A binder for this site on 2-hydroxy-3-oxopropionate reductase from Nocardia faces a problem of mixed chemistry. Prolines, methionine, leucine and tryptophan lie among arginines, histidines and acids. Burying nonpolar surface is generally favorable, but a polar group stripped of water needs a new partner, so each side chain must suit its immediate neighbors. All structures here, and the direction of every change in binding, are computed predictions that no measurement has confirmed.

Target sequence: MATIGFIGLGAMGSRCVRRLLVGNTVCGTNRTPDKAAGLVARGMIWRETPRHVTRPVDIIFTMVSDDTALRAVHEGPDGILAGLRHGQIVVDMSTVGPETVAELADRVESRGAHMVSAPVSGSVPAAAEGSLVILAGGPFDAVTAIEPLLYRMGRQVAYVGTRTQALTLKLAMNVALANQVLAFSEALMLAEKAGIDPAQAASVMVDSPIGSPALQVRAPMALHLPHRAWFDMRAMRKDLGLARETAAGLGMQMATATTASDAVDHAVDHGYGHRDLAGLYAALHGRAPATDTSIRIRP

Starting minibinder, 81 residues: MDPEYPDSTYIVVLERMGDYVYFMVYLEETEELLWIFRGPYEDLYPDGDEDDLDLAIEFVIDFIKEKTGNTSDNIEVEVLN

Predicted starting complex, target first:
Amino acid sequence: MATIGFIGLGAMGSRCVRRLLVGNTVCGTNRTPDKAAGLVARGMIWRETPRHVTRPVDIIFTMVSDDTALRAVHEGPDGILAGLRHGQIVVDMSTVGPETVAELADRVESRGAHMVSAPVSGSVPAAAEGSLVILAGGPFDAVTAIEPLLYRMGRQVAYVGTRTQALTLKLAMNVALANQVLAFSEALMLAEKAGIDPAQAASVMVDSPIGSPALQVRAPMALHLPHRAWFDMRAMRKDLGLARETAAGLGMQMATATTASDAVDHAVDHGYGHRDLAGLYAALHGRAPATDTSIRIRP
Amino acid sequence: MDPEYPDSTYIVVLERMGDYVYFMVYLEETEELLWIFRGPYEDLYPDGDEDDLDLAIEFVIDFIKEKTGNTSDNIEVEVLN
């Protein structure tokens, strides 16, 4: 039984809060309060600021979109740093740059608290089901203490090592995902241009040794692109940028991540920014996405 | 745990890919894609009649019940061609 703060109530964060509310006290806040009403109805305690979430709890989770948002919830007179008490644990579940987290962790630790990075892999439905893959990094005792809460949200919790190592592994996984989807999309277009039915070509590829669990879900999406993304192009563009920056700092070049970044940039520039990564197949055809297509109407 | 989507209608897009039928399951009211899964073609269309959706509908309803904990008989599914 823990008293928990949760900052960031977007699609992923709100599902995580619902999981944590079972058997725990949860205080929460969001930049905009409009997403909180359903969670308050389920027992979440609303607080106006990150500071007010932080003061009364034992463990503070953050789940935000980028480095700028992560700094914003920590800094200033209403931020997490202003509310910290000795012995608290801050757990950032966002996908953000390792340098941003290292800087914030120094400030968290200077106040007698601990910081853990726990980026996640999985979709919004996986968060709702408690089936995320969580990559935890940071002080071993802090990770051990929060592990039961992580298992409320995920089916797998891997202790990777340092915060930087956990974040780097998450970025590496997304490089691999982007490359898989891009390679699949280009290969599928080659088969289509040669006169092969795309559904048949996709089936052969997915069920062959080059297939993967990632392609099992992204192939049907590529053939029937949903309007609402599980992981959109703008989010992948951000992660590929962070991966390339991290690689450069390690003296490493990433040729395929560069190619994937260019393809994702092109897709974003052509209107696919809010569409799922599987939309790379459609974007390769050079067509703009439909702007108001219902799933009942084929594009 | 309470059912996530009580008394909901779902839209299902079926895509045959080889020996499998892929189910893309959407919540009707928001058009949010909730689940993607597959079943063997032979189990869903044992007679090869793809216009006979009885087994496919049963299969997806069983999946939704498992995923949501909803055990009621009021789950509605609309299959799109």
């Amino acid at each position: 039984m823990a008293t928990i703060g949760f900052i960031g109530l977007g699609a992923m964060g709100s599902r995580c809060v619902r999981r944590l509310l079972v058997g725990n006290t949860v205080c929460g806040t969001n930049r905009t309060p409009d997403k909180a009403a359903g969670l308050v109805a389920r027992g979440m305690i609303w607080r106006e600021t990150p500071r007010h979430v932080t003061r009364p709890v034992d463990i503070i989770f953050t789940m935000v979109s980028d480095d700028t948002a992560l700094r914003a919830v920590h800094e200033g007179p209403d931020g997490i740093l202003a509310g910290l008490r000795h012995g608290q644990i801050v757990v950032d579940m966002s996908t953000v740059g390792p340098e941003t987290v290292a800087e914030l962790a120094d400030r968290v630790e200077s106040r007698g608290a601990h910081m853990v990075s726990a980026p996640v892999s999985g979709s919004v439905p996986a968060a709702a089901e408690g089936s995320l893959v969580i990559l935890a990094g940071g002080p071993f005792d802090a990770v051990t203490a929060i592990e039961p809460l992580l298992y409320r949200m995920g089916r797998q919790v891997a202790y990777v090592g340092t915060r930087t190592q956990a974040l780097t592994l998450k970025l590496a996984m997304n490089v691999a995902l982007a490359n898989q989807v891009l390679a699949f999309s280009e290969a599928l277009m080659l088969a289509e241009k040669a006169g092969i039915d795309p559904a048949q070509a996709a089936s052969v590829m997915v069920d062959s040794p080059i297939g993967s669990p990632a392609l099992q879900v992204r192939a049907p999406m590529a053939l029937h692109l949903p309007h609402r993304a599980w992981f959109d192009m703008r989010a992948m563009r951000k992660d590929l940028g962070l991966a390339r920056e991290t690689a450069a700092g390690l003296g490493m070049q990433m040729a395929t991540a560069t190619t994937a970044s260019d393809a994702v940039d092109h897709a974003v520039d052509h209107g696919y920014g809010h569409r799922d990564l599987a939309g790379l197949y459609a974007a390769l055809h050079g067509r703009a996405p439909a702007t108001d297509t219902s799933i009942r109407i084929r594009p | 745990m309470d059912p996530e989507y009580p008394d909901s209608t779902y839209i299902v897009v079926l895509e045959r890919m080889g020996d499998y039928v892929y189910f893309m399951v959407y919540l009707e009211e928001t058009e949010e894609l909730l689940w993607i899964f597959r079943g063997p073609y032979e189990d869903l269309y044992p007679d090869g009649d793809e216009d006979d959706l009885d087994l496919a509908i049963e299969f997806v309803i069983d999946f939704i019940k498992e995923k949501t904990g909803n055990t009621s008989d009021n789950i509605e599914v609309e299959v799109l061609n």

In the starting model, the binder's Met17, Met24, Leu33 and Ile36 cover a largely nonpolar patch that includes the target's Pro220, Met221, Leu223 and Trp230. Salt bridges surround it. Edits always name binder residues, and each candidate is compared with the parent, the best design so far.

## Candidate 1

Tyr5Val scores level with the parent and is not kept. This loop tyrosine only grazes the target's Arg15, and valine finds no steady partner. The salt bridge from binder Glu4 to target Arg18 also disappears without evident cost.

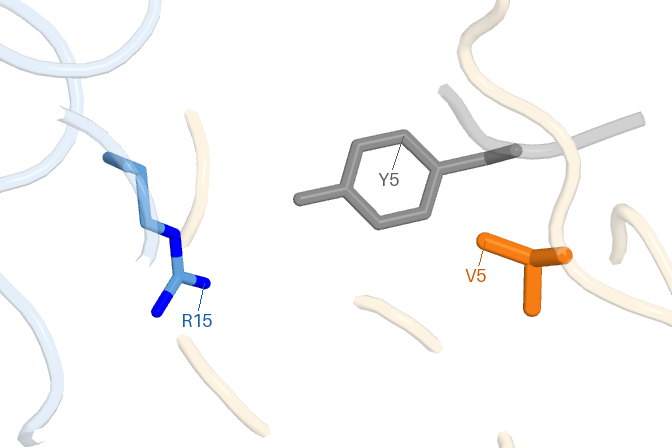
Tyr5Val near target Arg15, with the old side chain gray, the new one orange and target residues blue. Only one of the repeated predictions is pictured each time, with dashes for its possible hydrogen bonds; the text counts only contacts that most of the models share.

## Candidate 2

Asp2Leu/Tyr10Phe/Val13Thr/Val77Ala scores above the parent and replaces it. Loop residue 2, previously without a steady contact, makes a backbone hydrogen bond to target Arg42. On strand 1, Phe10 packs against target Ile297 and pairs with its backbone, where tyrosine had no lasting partner. Thr13 gives up valine's packing on target His224, and Ala77 on strand 4 comes just within reach of the target.

The pose shifts, and binder Val12 and Leu14 form backbone hydrogen bonds with target Ile295 and Thr293. Strand 1 thus pairs with the target's C-terminal tail as in a β-sheet. Satisfying those backbone groups plausibly outweighs the packing lost, though no single edit can take the credit.

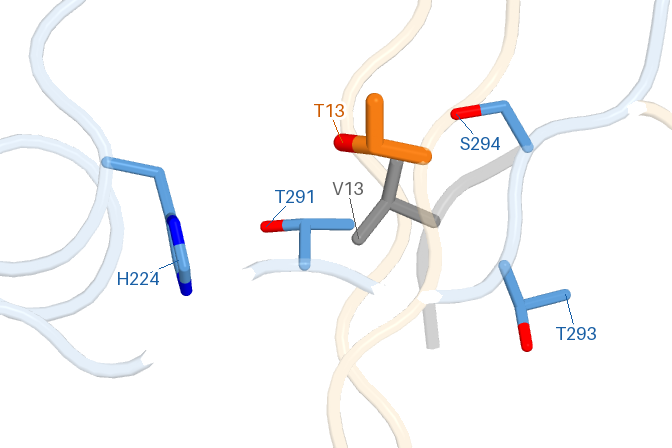
Val13Thr with target His224, Thr291, Thr293 and Ser294.

## Candidate 3

With Met17Asn, the design scores far below the parent and is discarded. On strand 1, methionine lies against the target's Ala202, Ser203, Pro220 and Leu223, and its backbone bonds to Ser203. The variant has no reliable pose, so its contacts are unknown. A short polar amide probably cannot fill this mostly nonpolar niche.

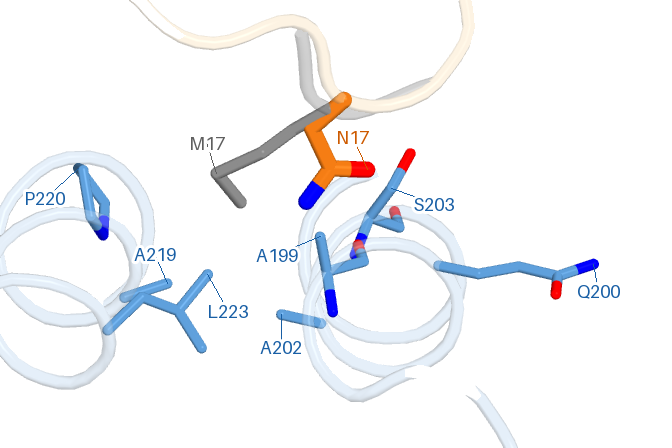
Met17Asn laid onto the parent's pose, with target Ala202, Ser203, Pro220 and Leu223.

## Candidate 4

Glu15Leu scores above the parent and is carried forward. The strand 1 glutamate touches and hydrogen-bonds to target His224, whereas leucine rests on target Pro220 and Leu223. Binder Thr13 and Met24 now pack against His224, and Thr13 bonds to target Ser294. The likely benefit is a wider hydrophobic contact beside Met17, with no carboxylate to desolvate.

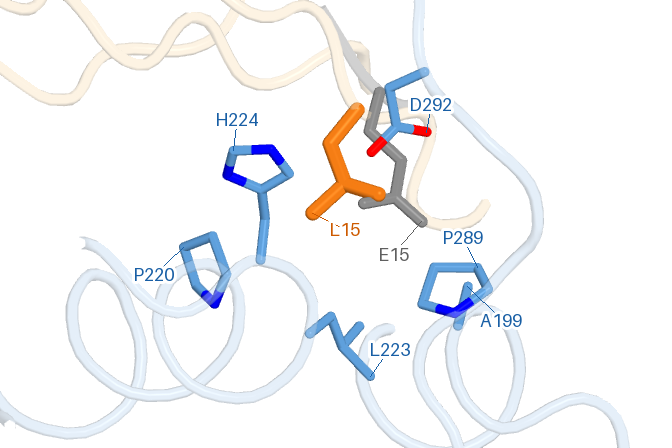
Glu15Leu with target Pro220, Leu223 and His224.

## Candidate 5

Ala56Pro ties with the parent, which stays. Neither residue at this helix position has a steady target contact. Proline often disturbs helices, but no penalty shows here.

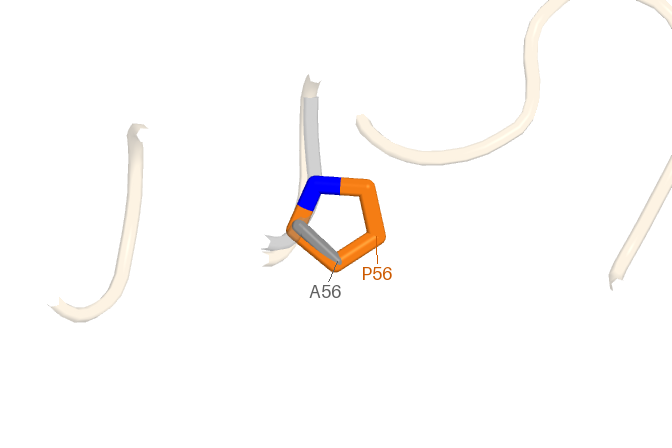
Ala56Pro, with no target residue close enough to draw.

## Candidate 6

Pro6Ile/Glu31Asp scores above the parent and becomes the new one. Both edits lie in loops. Residue 6 merely brushes target Pro299 before and after. Glu31 only skims target His227 and Arg228, while the shorter Asp31 hydrogen-bonds to His227. Elsewhere, binder Leu2 settles on target Ala128 and Glu129, and binder Glu32 on Arg228. Better-seated loops may explain the gain, but the two edits cannot be separated.

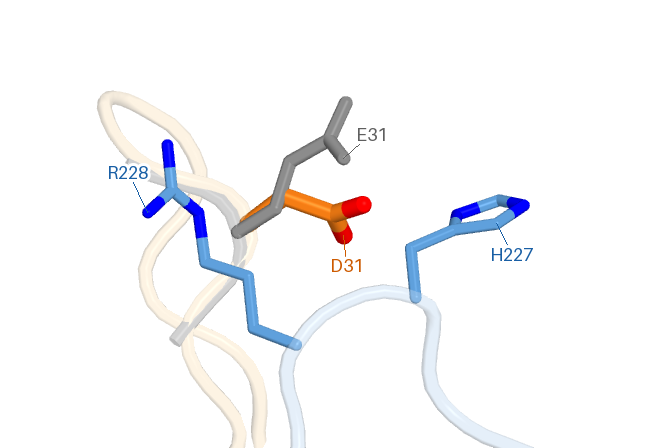
Glu31Asp with target His227 and Arg228.

## Candidate 7

Leu2His scores about the same as the parent and is set aside. Histidine covers target Ala128 and Glu129 just as leucine does, so this loop contact apparently need not be strictly hydrophobic.

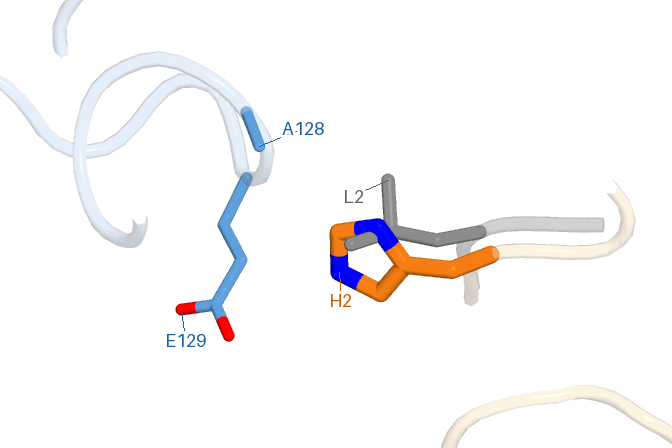
Leu2His with target Ala128 and Glu129.

## Candidate 8

The pair Met24Glu/Tyr26Trp scores far below the parent and is dropped. Both residues sit on strand 2. Met24 packs against the target's Pro220, Met221 and His224, while Tyr26 bonds to His224 and leans on it and on Pro226. No dependable pose emerges for the variant. Glutamate would put charge on a greasy surface, and tryptophan would add bulk while removing a hydroxyl; either could be responsible.

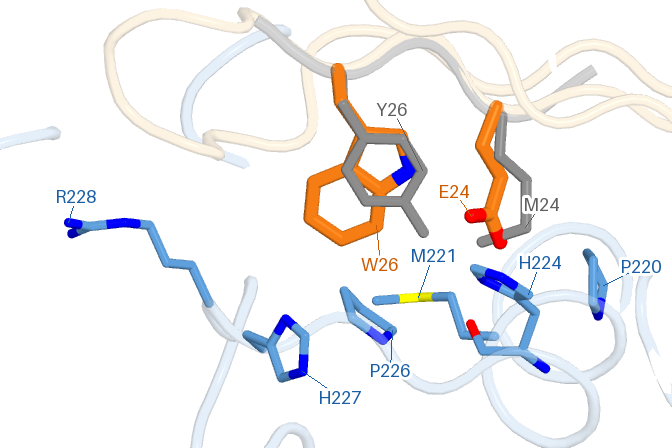
Met24Glu/Tyr26Trp laid onto the parent's pose, with target Pro220, Met221, His224 and Pro226.

## Candidate 9

Asp19Glu/Asp31Asn leaves the score essentially unchanged, and the parent stands. Either acid at loop position 19 only grazes target Ser203. Asn31 loses the hydrogen bond to target His227, which suggests that this bond alone is a poor explanation for candidate 6's gain.

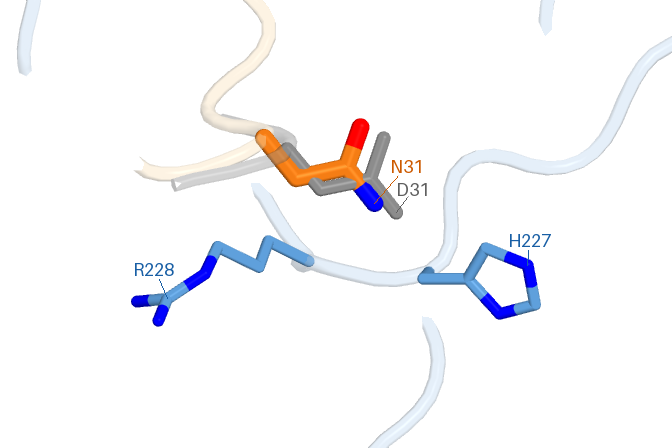
Asp31Asn with target His227 and Arg228.

## Candidate 10

Leu2Glu/Ser8Ala/Glu28Asp/Leu80Arg scores below the parent and is not kept. Among the loop edits, Glu2 abandons target Ala128 and Glu129, residue 8 remains marginal, and Asp28 preserves the salt bridge to target Arg296. On strand 4, Arg80 keeps leucine's backbone bond to target Ser294 but brings positive charge next to Arg296. Binder Glu78 loses its bridge to that arginine, and binder Thr13 its bond to Ser294. Charge repulsion is a reasonable suspect, as is the lost packing at position 2.

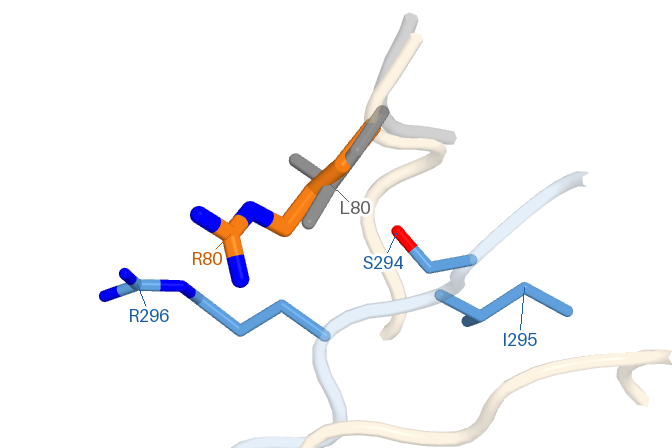
Leu80Arg with target Ser294, Ile295 and Arg296.

## Candidate 11

Thr13Val, a return to the starting residue, scores on a par with the parent, so threonine stays. The similarly shaped valine still packs on target His224 from strand 1, trading the hydrogen bond to Ser294 for contact with Asp292. The hydroxyl seems dispensable in this background.

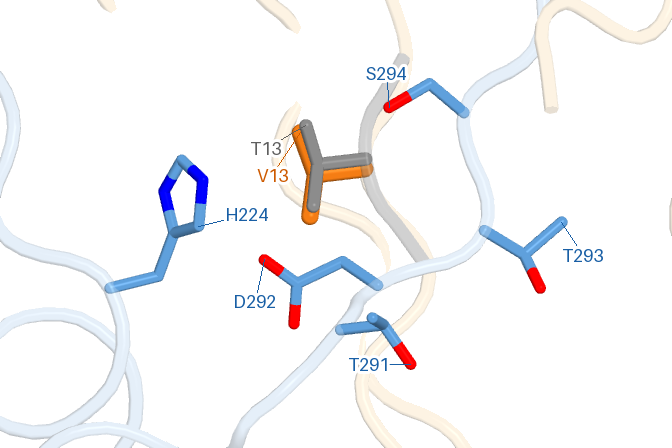
Thr13Val with target His224, Asp292 and Ser294.

## Candidate 12

For Tyr22Trp/Val79Leu the score barely moves, and neither edit is adopted. On strand 2, tryptophan keeps tyrosine's contact with target Pro220 and extends to Gln216. Residue 79 on strand 4 hardly reaches the tail in either form. The extra bulk fits but brings no predicted benefit.

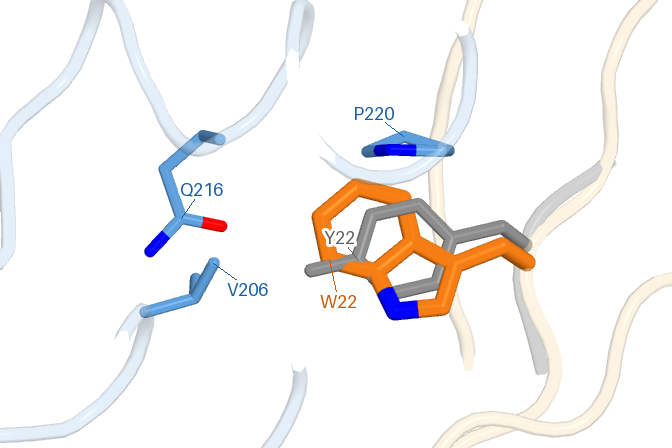
Tyr22Trp with target Gln216 and Pro220.

## Candidate 13

Glu4Ala/Tyr22Phe/Leu34Ala/Ala77Met scores below the parent and is discarded. Ala4 removes a loop's salt bridge to target Arg18, while Phe22 still lies on target Pro220. Residue 34 on strand 3 stays peripheral, and Met77 turns a glancing contact into packing on target Ile295. Meanwhile binder Phe10, Glu32 and Leu33 lose their packing on target Ile297, Arg228 and Pro226, respectively.

Candidate 1 loses the same salt bridge harmlessly, so that loss is unlikely to be the whole cause. The size changes at 34 and 77 may disturb the binder's own packing, but the contacts do not settle this.

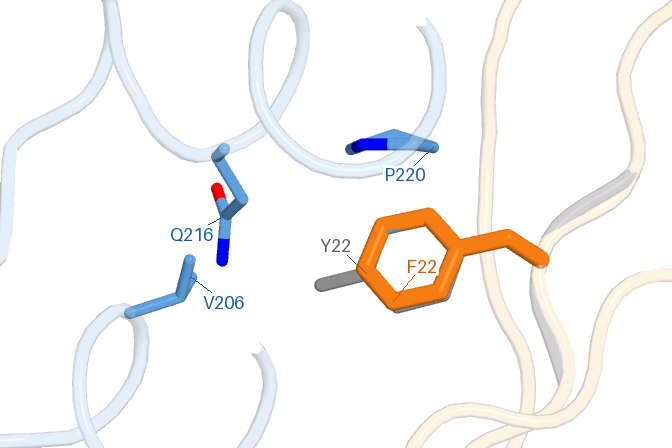
Tyr22Phe with target Val206, Gln216 and Pro220.

## Candidate 14

Ile64Leu scores even with the parent and is passed over. Both isomers reach from the helix to target Ile297. Binder Phe10 loses its packing on that residue, perhaps tolerably because leucine still covers it.

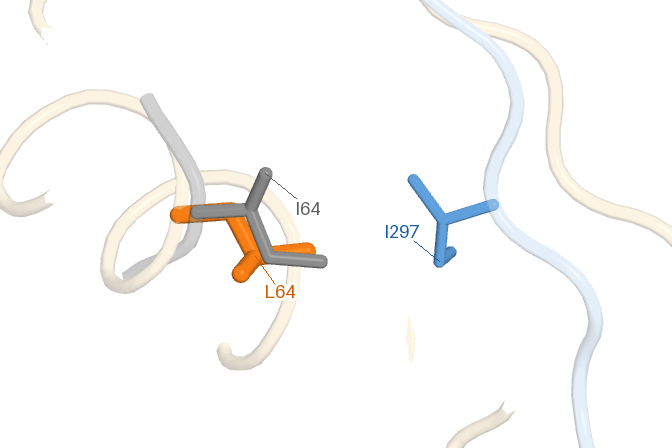
Ile64Leu with target Ile297.

## Candidate 15

Ile36Val/Lys67Arg scores much like the parent, which remains. On strand 3, the smaller valine holds target Val217 and Trp230 but no longer reaches Met221. On the helix, arginine maintains lysine's salt bridge to target Glu129. Both edits conserve their chemistry, and new packing on target Gln216 and Ile297 may offset the loss.

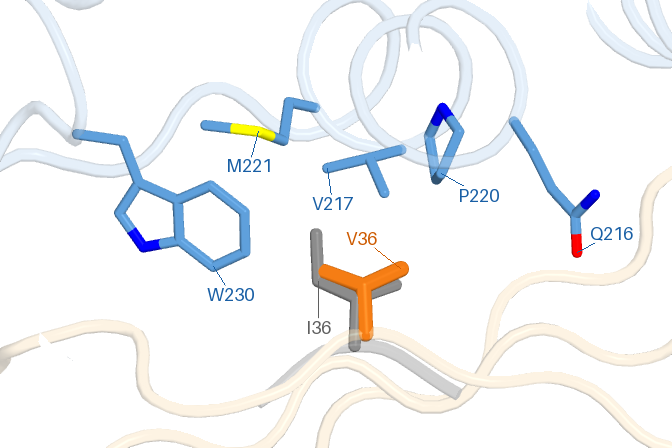
Ile36Val with target Val217, Met221 and Trp230.

## Candidate 16

Arg38His scores neither above nor below the parent and is not retained. The strand 3 arginine forms a salt bridge with target Asp207, whereas histidine only brushes Gln216. The bridge seems to contribute little, as is common when water competes for both charges.

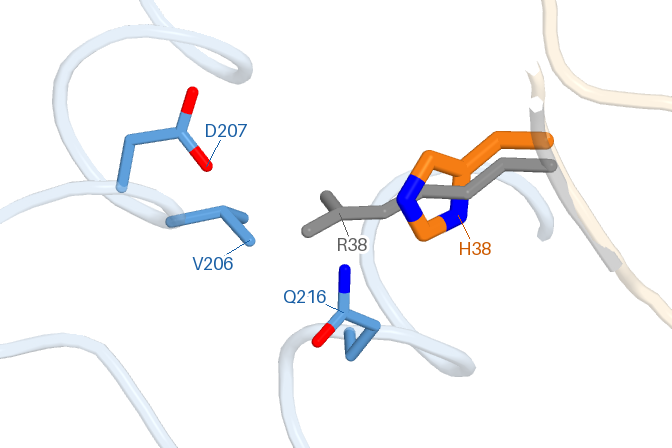
Arg38His with target Asp207 and Gln216.

## Candidate 17

Thr9Ser/Thr13Ser/Leu34Trp/Arg38Lys scores level with the parent and is not adopted. Ser9, in a loop, loses packing on target Arg296. Ser13 keeps target His224 but drops the bond to Ser294. Even tryptophan at 34 scarcely meets the target, and Lys38 retains the bridge to target Asp207 while adding a hydrogen bond to Gln216. Small gains and losses appear to cancel.

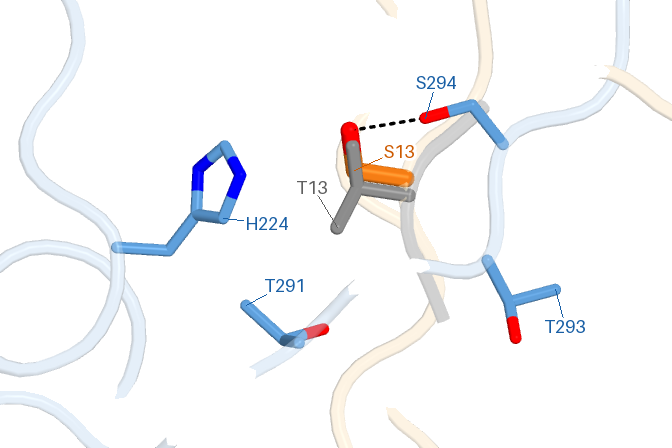
Thr13Ser with target His224, Thr293 and Ser294.

## What the target asks of a binder

The best design is candidate 6, which scores far above the start and has a confidently predicted interface. It carries Asp2Leu/Pro6Ile/Tyr10Phe/Val13Thr/Glu15Leu/Glu31Asp/Val77Ala.

Final sequence: MLPEYIDSTFIVTLLRMGDYVYFMVYLEETDELLWIFRGPYEDLYPDGDEDDLDLAIEFVIDFIKEKTGNTSDNIEAEVLN

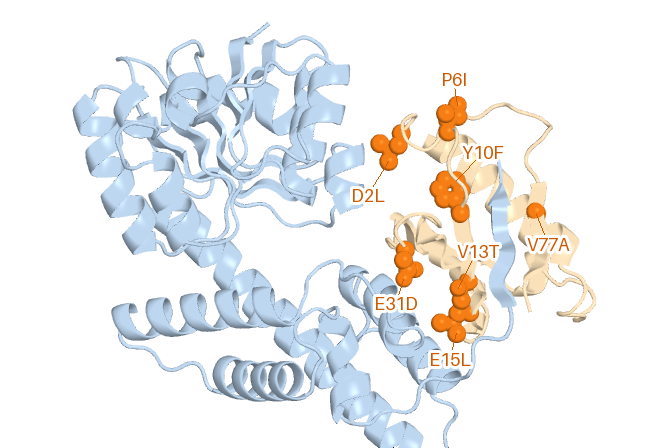
The final complex, with the target pale blue, the binder pale orange and side chains that differ from the start as orange spheres.

The predictions favor nonpolar cover for the target surface around Pro220, Met221, Leu223 and Trp230. Binder Leu15 and Met17 have the clearest support, each from a single edit. Met24 with Tyr26 is sensitive as a pair, and Leu33 and an aliphatic residue at 36 complete the patch.

They also favor gripping the target's tail between two binder strands. Residues 10, 12 and 14 pair with its backbone on one side, and 76, 78 and 80 on the other. Phe10 and the helix's Ile57, Val60 and Ile64 cover target Ile295 and Ile297, while binder Glu28 and Glu78 supply negative charge for target Arg296.

Binder positions 5, 13, 31 and 38 tolerate the substitutions tried, and the hydrogen bonds and salt bridges lost there carry little predicted weight. What the predictions argue against is a short polar side chain at 17 or an acid at 15 and, less certainly because other edits accompany them, charge at 24, extra bulk at 26 or a positive residue beside target Arg296.